# Reshaping a minibinder around a target phenylalanine

A phenylalanine on a β-strand sits at the heart of this binding site, flanked by greasy side chains, acidic groups and glycine-containing loops. It belongs to the target, a subtilisin inhibitor domain-containing protein from Streptomyces aurantiogriseus.

Target sequence: MAGGALAAVLMVTGTSMATAVPAAAAGAKYKCVAEAHLDLGRPKATSSCKKSASGKKVSKHRVKLVCDVVRGRGTPHEVPRVLYGPWVKPGQKSTVMCGFSSFTRSWAVETKA

Starting 73-residue minibinder: DPEEFVEFIKRISSDPEVRKKYIERFLLQAAGGGKIAFDEKKPEASARALIAAIKDPDNKKIGEELLKLLLQQ

Computed backbone of the complex, before any changes:
């Protein structure tokens, strides 16, 4: 017996049934992280998000970087400075950098639903 | 410019112990917070191990110049 494949082709003329469906009401879910590194000795941090079913709704995110800024000559001391990268959409990266006289204290990501 | 960070370390203080503290902090951060610790009893060996772990060539160059400074004490 020849295979059960139906090769019959019925020509249907003139009709497209595809209709654009309105955008879904729920946004994609994301997990977001911040990473830190040094750029020519300068503290730098970046936030990013990736789609994840176990994540949360995110419309925007930004990186937070806290640096210890070294002040004083001969008897140095450290002053904390808090910097933020720009608020960006999940497909974009948020980045911020401290100056040369600084060391990394902490970094984090902030999100908005 | 790598030289700007090295000059910053020199300008912080002429005190070798203060310089060593900040050199150590730079090396630990540049090596990416890995498993390599800085052993205060073996500062040269620790610095060399951390420098070897630095992946960014510009930060590695900074580390190498800071090692020279550390050894000039």
């Amino acid at each position: 017996m020849a295979g059960g494949a139906l090769a019959a082709v019925l020509m249907v003329t003139g009709t497209s049934m595809a209709t654009a469906v309105p955008a879904a009401a729920a946004g994609a879910k994301y997990k977001c992280v911040a990473e830190a590194h040094l750029d020519l000795g300068r503290p730098k941090a970046t936030s990013s998000c990736k789609k994840s079913a176990s994540g949360k709704k995110v419309s925007k995110h930004r990186v937070k970087l806290v640096c210890d800024v070294v002040r004083g000559r001969g008897t140095p001391h450290e002053v904390p400075r808090v910097l933020y990268g720009p608020w960006v959409k999940p497909g974009q990266k948020s980045t911020v950098m401290c100056g040369f006289s600084s060391f990394t204290r902490s970094w984090a990501v902030e999100t908005k639903a | 410019d790598p030289e700007e960070f090295v000059e910053f370390i020199k300008r912080i203080s002429s005190d070798p112990e203060v310089r060593k503290k900040y050199i150590e902090r730079f090396l630990l951060q540049a090596a990416g917070g890995g498993k390599i610790a800085f052993d205060e009893k073996k500062p040269e060996a620790s610095a060399r191990a951390l420098i070897a772990a630095i992946k960014d060539p510009d930060n590695k160059k900074i580390g190498e110049e800071l090692l020279k400074l550390l050894l000039q004490q």

Everything said here about binding is deduced from computed structures, with no measurement behind either.

That phenylalanine is the target's Phe103. Around it gather the binder's Phe5 and Phe8, from helix 1, and Tyr22 and Arg25, from helix 2, while helix 4 lies against target Leu38 and Leu40. Each step changes binder residues in the template, meaning the best design so far.

## Step 1: Phe8→Pro/Arg11→Glu

Phe8→Pro/Arg11→Glu, in helix 1, is predicted to impair binding. Phe8 rests on target Val70, Phe100, Ser101 and Phe103, whereas proline only grazes Ser101. Glu11 gains a salt bridge to target Arg73, but hydrogen bonds to target Gly74 disappear, perhaps because proline distorts the helix.

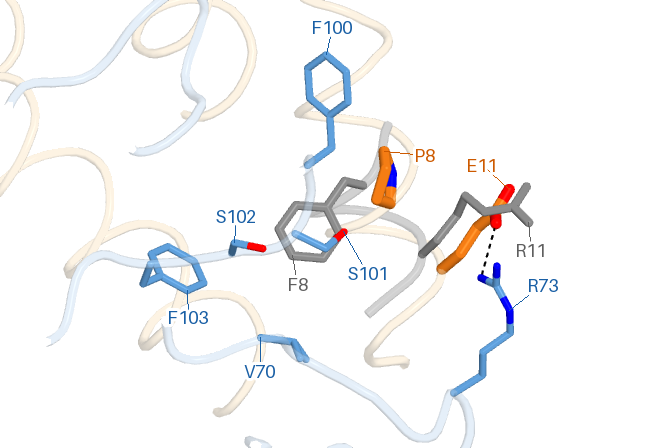
Phe8→Pro/Arg11→Glu near target Val70, Arg73 and Phe103, with old side chains gray, new ones orange and target residues blue. These views use one predicted model apiece and draw its polar contacts as dashes; only those that persist from model to model count as bonds in the text.

## Step 2: Asp1→Glu/Arg11→His

Asp1→Glu/Arg11→His is predicted to be neutral, so the template stays. Before and after, binder positions 1 and 11 merely brush target Leu40 and Arg73, respectively.

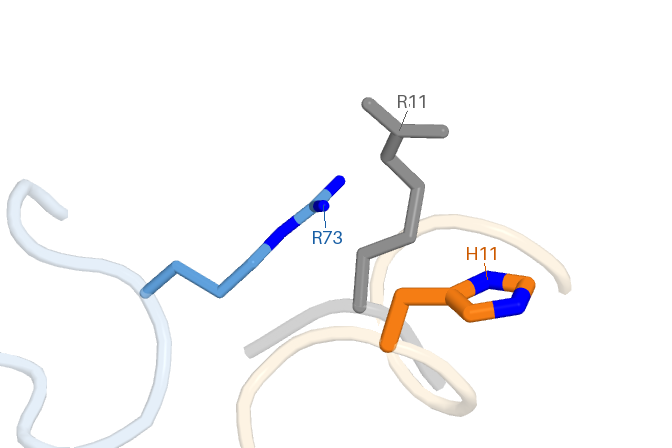
Arg11→His beside target Arg73.

## Step 3: Phe5→Met/Ile9→Lys

Phe5→Met/Ile9→Lys is inferior by the score. Binder position 5 leaves target Gly41 and Phe103 for Phe100, and Lys9 finds no lasting partner. The binder shifts, gaining hydrogen bonds to the target backbone but drawing its Phe8 off target Val70 and Phe103, apparently a poor exchange.

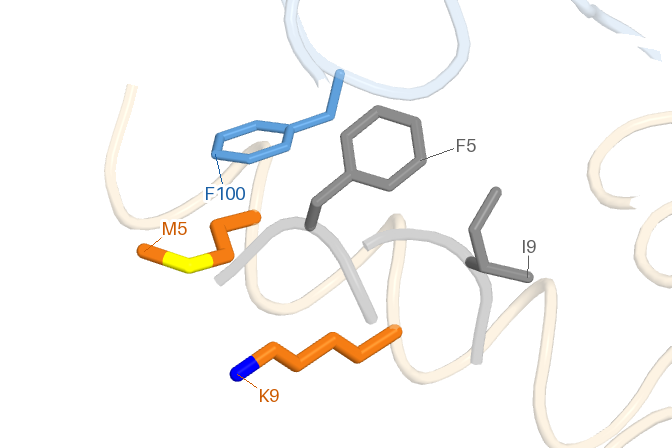
Phe5→Met/Ile9→Lys near target Phe100, with the old binder overlaid on the new pose.

## Step 4: Glu4→Tyr/Phe5→Lys

Glu4→Tyr/Phe5→Lys is predicted to improve binding and becomes the template. Tyr4 lies against target Phe100, as glutamate does. Lys5 retains contact with target Gly41 and Phe103, reaches Phe100, and hydrogen-bonds to the backbone of Gly41, Phe100 and Ser102. Elsewhere, binder Ile9 settles on target Phe103, while binder Ser13 releases target Gly74.

Lysine plausibly fits because its hydrocarbon stem can cover rings while its amine reaches backbone carbonyls, though Tyr4 may share the credit.

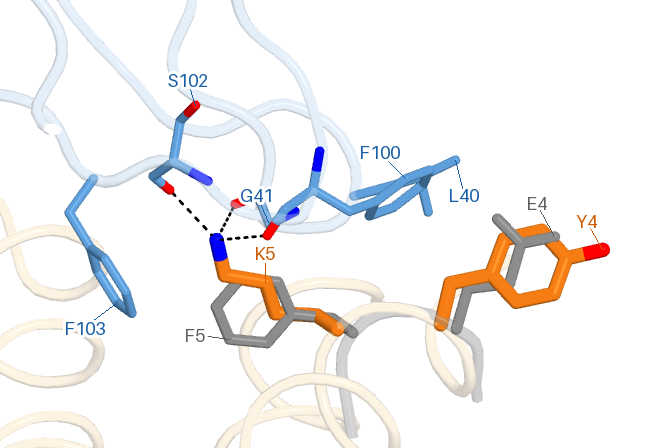
Glu4→Tyr/Phe5→Lys among target Gly41, Phe100, Ser102 and Phe103.

## Step 5: Ser13→Phe/Tyr22→Leu

Ser13→Phe/Tyr22→Leu is predicted to be strongly deleterious. Phe13, in the loop after helix 1, gains contact with target Val70 and Pro76. Leu22 still meets target Phe103 but gives up Val70 and the hydrogen bond to Glu78. Extra hydrophobic contact nearby seems unable to replace tyrosine's reach and hydroxyl.

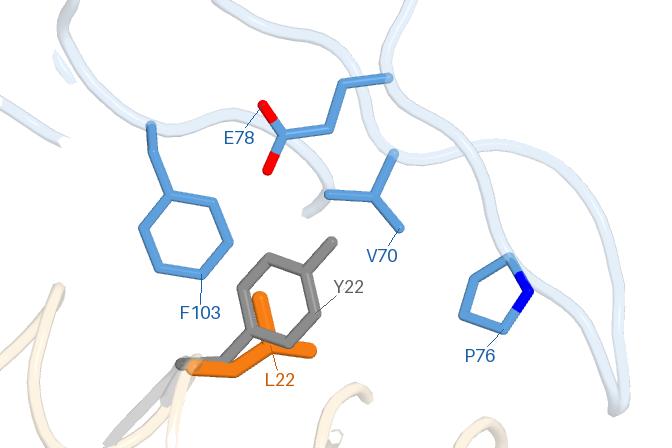
Tyr22→Leu with target Val70, Pro76, Glu78 and Phe103.

## Step 6: Lys5→Arg/Asn59→Lys

By the score, Lys5→Arg/Asn59→Lys is far inferior. The binder cannot be placed reliably, so its new contacts are unknown. In the template, Lys5 and helix 4's Asn59 both hydrogen-bond to the backbone of target Gly41, a geometry that longer side chains may not reproduce.

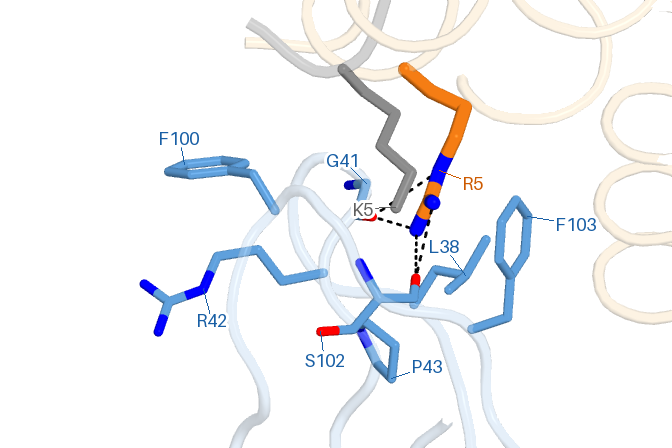
Lys5→Arg near target Gly41, Phe100, Ser102 and Phe103.

## Step 7: Phe8→Leu/Ile62→Leu

Phe8→Leu/Ile62→Leu is predicted to impair binding severely. Leu8 keeps target Ser101 and Phe103 but loses Val70, and Leu62, in helix 4, slips off target Leu40. Both positions remain hydrophobic, which suggests that shape matters as well as greasiness.

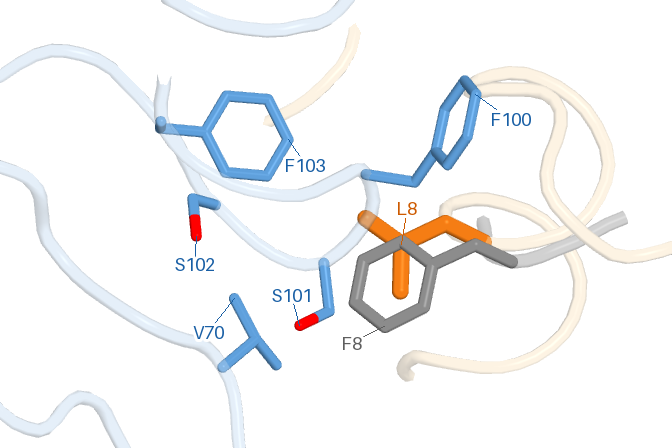
Phe8→Leu with target Val70, Ser101 and Phe103.

## Step 8: Lys5→Met/Arg25→Ser

Lys5→Met/Arg25→Ser is predicted to be highly deleterious, and no dependable pose emerges. The template's Arg25 lies on target Phe103, forms salt bridges with Asp68 and Glu78, and hydrogen-bonds to the Thr104 backbone. Serine is presumably too short for this, and methionine lacks lysine's hydrogen-bonding amine.

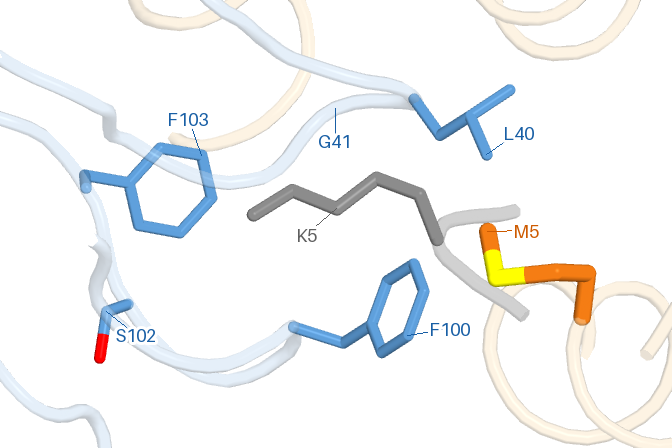
Lys5→Met, overlaid on the template's pose, near target Gly41, Phe100 and Ser102.

## Step 9: Ile12→Met/Arg25→Phe

Ile12→Met/Arg25→Phe is greatly inferior by the score, and the binder's position is uncertain. Methionine may disturb the fit of binder position 12 against target Val70 and Pro76, while phenylalanine offers no charge to the target's acidic Asp68 and Glu78.

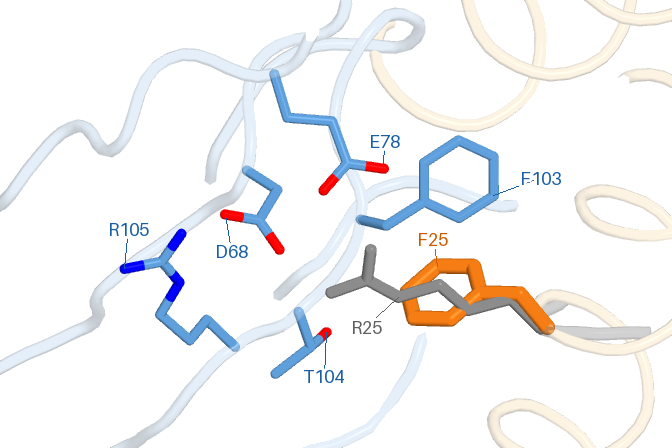
Arg25→Phe, overlaid on the template's pose, near target Asp68, Glu78 and Phe103.

## Step 10: Lys5→Ser/Arg25→Lys

Lys5→Ser/Arg25→Lys is predicted to impair binding sharply. Ser5 loses the hydrogen bonds to the target backbone and only skims target Leu40 and Gly41. Lys25 stays on target Phe103 without arginine's salt bridges or hydrogen bond, so positive charge alone appears insufficient there.

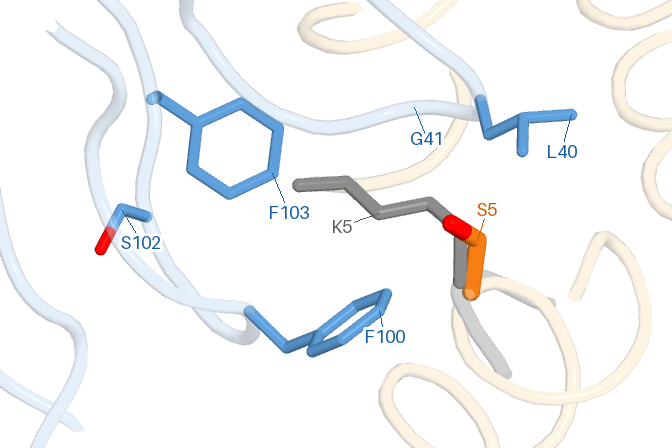
Lys5→Ser with target Leu40, Gly41, Phe100 and Ser102.

## Step 11: Arg25→Asn/Phe26→Trp

The helix 2 pair Arg25→Asn/Phe26→Trp is far inferior by the score. Trp26 keeps target Leu38, adds Gly41 and Phe103, and hydrogen-bonds to the Gly41 backbone, as binder Lys5 loses its own bond there. Asn25 scarcely reaches target Phe103, and the lost polar contacts probably outweigh the larger ring's gains.

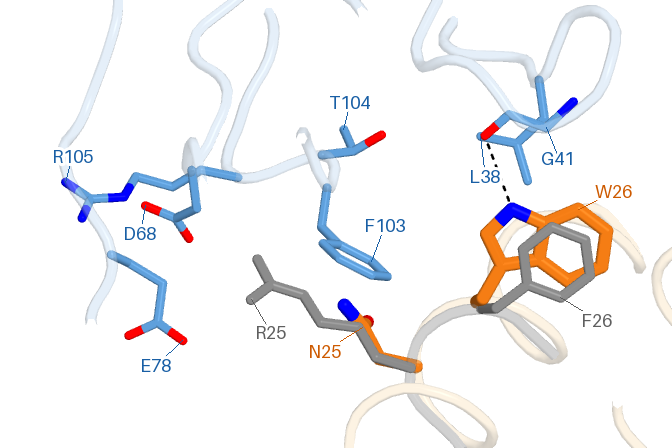
Arg25→Asn/Phe26→Trp among target Leu38, Gly41, Asp68 and Phe103.

## Step 12: Ile12→Tyr/Arg25→Phe

Ile12→Tyr/Arg25→Phe is predicted to be severely deleterious, leaving no trustworthy pose to interpret. Sharing Phe25 with step 9 points toward the missing arginine, although tyrosine could also crowd target Val70 and Pro76.

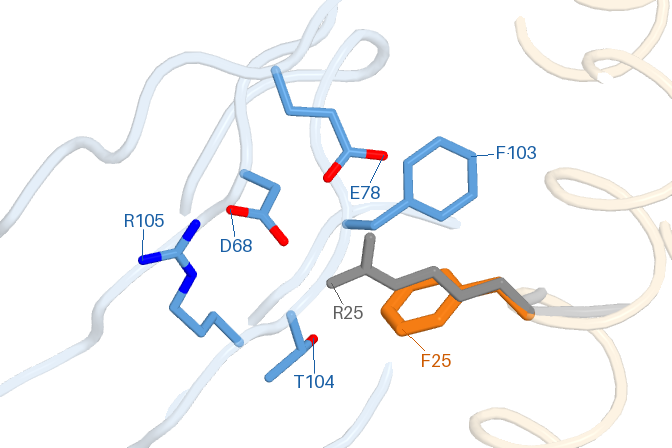
Arg25→Phe, superposed on the template's pose, with target Asp68, Phe103 and Thr104.

## Step 13: Arg11→Asn/Glu24→Lys

Arg11→Asn/Glu24→Lys is superior by the score and is carried forward. Neither old residue holds a steady target contact; Asn11 just brushes target Arg73, and Lys24, in helix 2, remains unengaged. The gains lie elsewhere: binder Ser13 recovers its hydrogen bond to target Gly74, and binder Lys21 forms a salt bridge with target Glu78.

Direct contacts do not explain this result. Removing Glu24 might free Lys21, a helical turn away, to face the target.

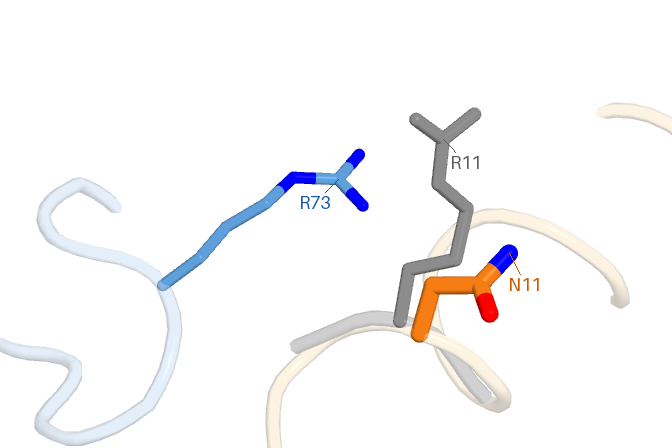
Arg11→Asn beside target Arg73.

## Step 14: Arg25→Phe/Gln29→Leu

Arg25→Phe/Gln29→Leu is predicted to impair binding greatly, and the arrangement of the complex is unclear. Both template residues hydrogen-bond from helix 2 to the backbone of target Thr104, which neither nonpolar side chain can do.

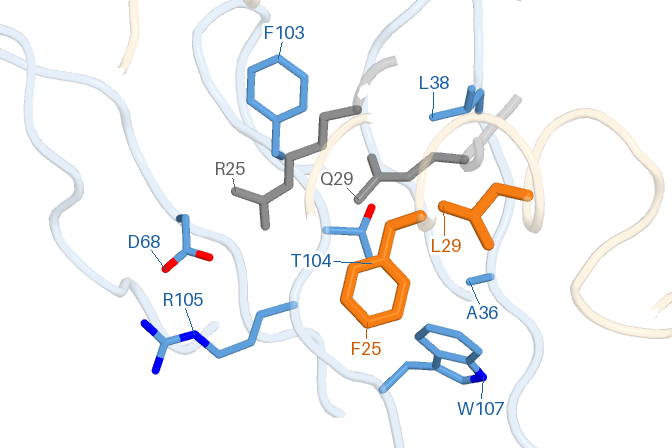
Arg25→Phe/Gln29→Leu near target Leu38, Asp68, Phe103 and Thr104.

## Step 15: Asp1→Gly/Gln29→Glu

Asp1→Gly/Gln29→Glu is predicted to be beneficial, and both changes enter the template. Glu29 preserves the bond to target Thr104's backbone, adds a hydrogen bond to its side chain and leans on target Leu38. A carboxylate is a good acceptor for threonine's hydroxyl. Since binder position 1 stays peripheral, Glu29 is the likelier contributor, though it is not tested alone.

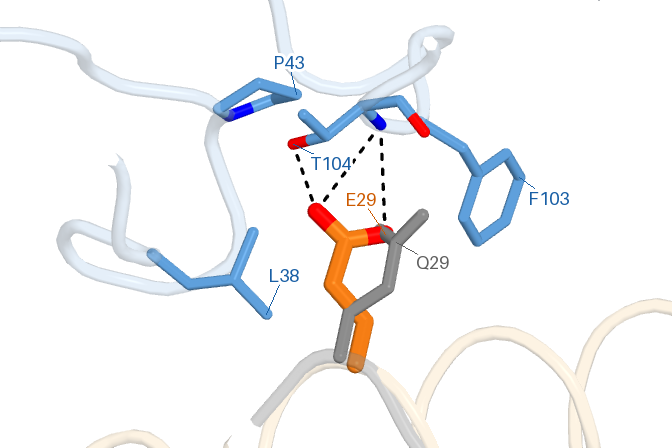
Gln29→Glu with target Leu38, Pro43, Phe103 and Thr104.

## Step 16: Tyr4→Phe/Arg25→Gly

By the score, Tyr4→Phe/Arg25→Gly is far inferior. Phe4 maintains the contact with target Phe100. Gly25 forfeits the salt bridge to target Asp68, the bond to Thr104 and most contact with Phe103, and may also loosen helix 2. With so mild a partner change, this is the clearest hint that Arg25 matters.

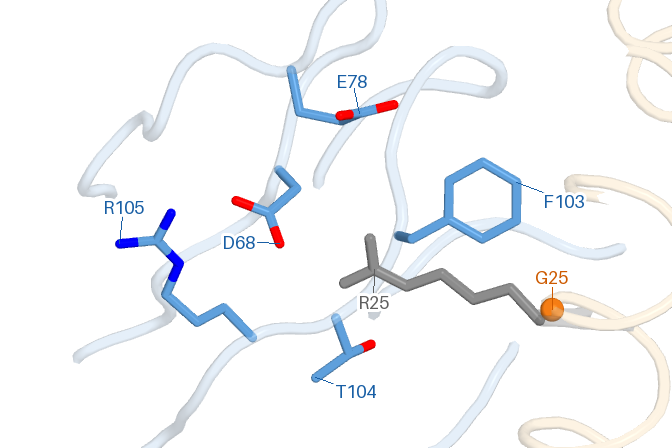
Arg25→Gly near target Asp68, Phe103 and Thr104.

## Step 17: Ser13→Pro/Tyr22→Arg

Ser13→Pro/Tyr22→Arg is predicted to be strongly deleterious, with no reliable placement of the binder. Proline cannot donate a hydrogen bond to target Gly74 as serine can. Arginine could in principle pair with target Glu78, but probably substitutes poorly for a ring against Val70, Pro76 and Phe103.

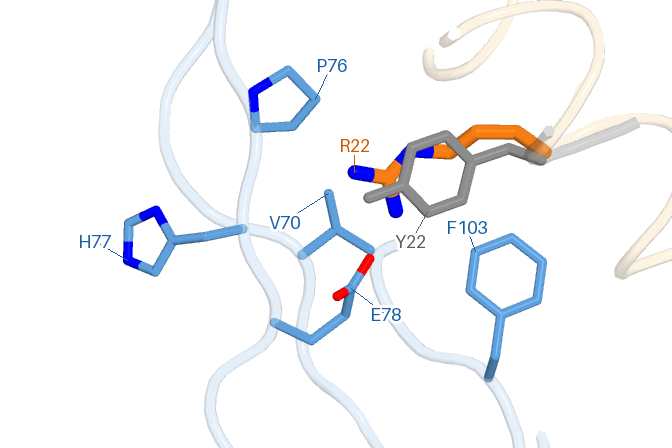
Tyr22→Arg, overlaid on the template's pose, among target Val70, Pro76, Glu78 and Phe103.

## Step 18: Lys21→Leu/Arg25→Gln

Lys21→Leu/Arg25→Gln is predicted to impair binding heavily. Leu21 loses the salt bridge to target Glu78, and Gln25 retains only its contact with target Phe103. Helix 2 thus gives up its charge pairing with the target's acidic patch, a likely cause.

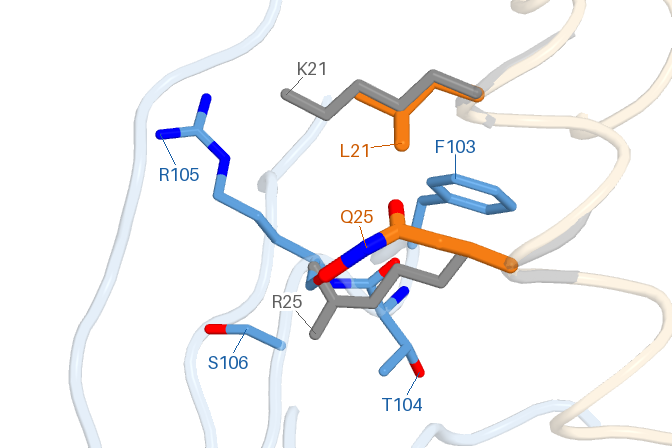
Lys21→Leu/Arg25→Gln near target Phe103 and Thr104, with the old binder overlaid on the new pose.

## Step 19: Ile12→Leu/Ile62→Leu

Ile12→Leu/Ile62→Leu is inferior by the score. Leu12 still meets target Val70 and Pro76 and keeps its backbone bond to Gly74, while Leu62 still rests on target Leu40. The contacts leave the decline unexplained.

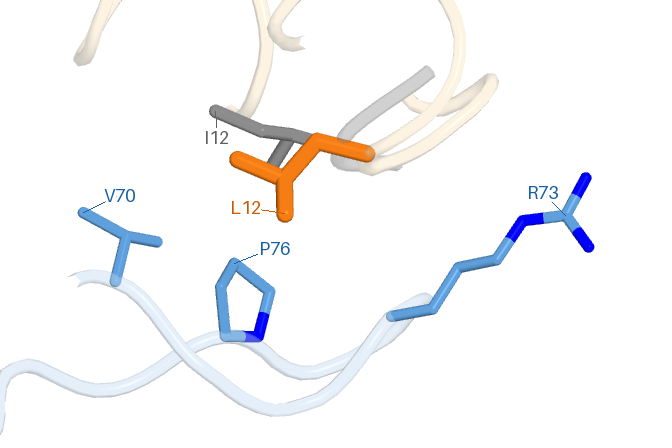
Ile12→Leu with target Val70, Arg73 and Pro76.

## The resulting design

The best design is the template from step 15, carrying Asp1→Gly/Glu4→Tyr/Phe5→Lys/Arg11→Asn/Glu24→Lys/Gln29→Glu. It is far superior to the start by the score, and its interface is predicted with confidence.

Final sequence: GPEYKVEFIKNISSDPEVRKKYIKRFLLEAAGGGKIAFDEKKPEASARALIAAIKDPDNKKIGEELLKLLLQQ

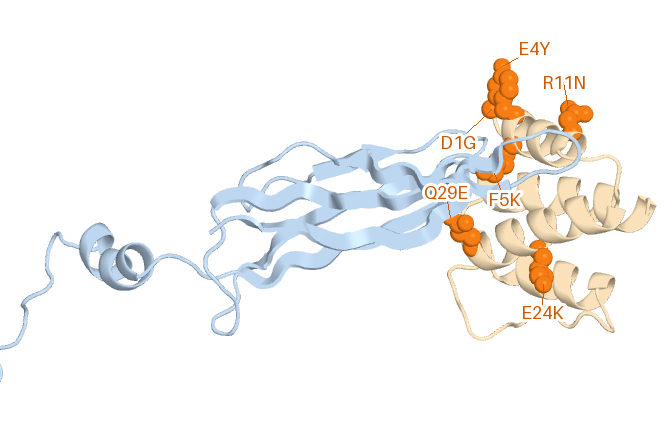
The final complex, with the target pale blue, the binder pale orange and side chains that differ from the start as orange spheres.

## What this target wants from a binder

The predictions favor side chains that cover target Phe103 while making polar contacts around it. The binder's Lys5 reaches the backbone of target Gly41, Phe100 and Ser102; its Tyr22 reaches target Glu78; and its Arg25 links target Asp68 and Thr104. Every variant lacking Arg25 fares far worse, although each carries another change too.

Around this core, the favored binder has an aromatic residue at position 4 for target Phe100, phenylalanine at 8 for Val70, isoleucine at 12 for Val70 and Pro76, and isoleucine at 62 for Leu40. Its polar rim offers Ser13 to target Gly74, Lys21 to target Glu78, Glu29 to target Thr104, and Asn59 to the backbone of target Leu38 and Gly41. Binder positions 1 and 11 appear more forgiving.

The predictions argue against proline in or just after helix 1, against shrinking the core rings, and against trading hydrogen-bonding side chains for purely greasy ones. Even lysine for arginine, or leucine for isoleucine, deserves caution, because this surface seems to select for reach and shape as well as chemical class.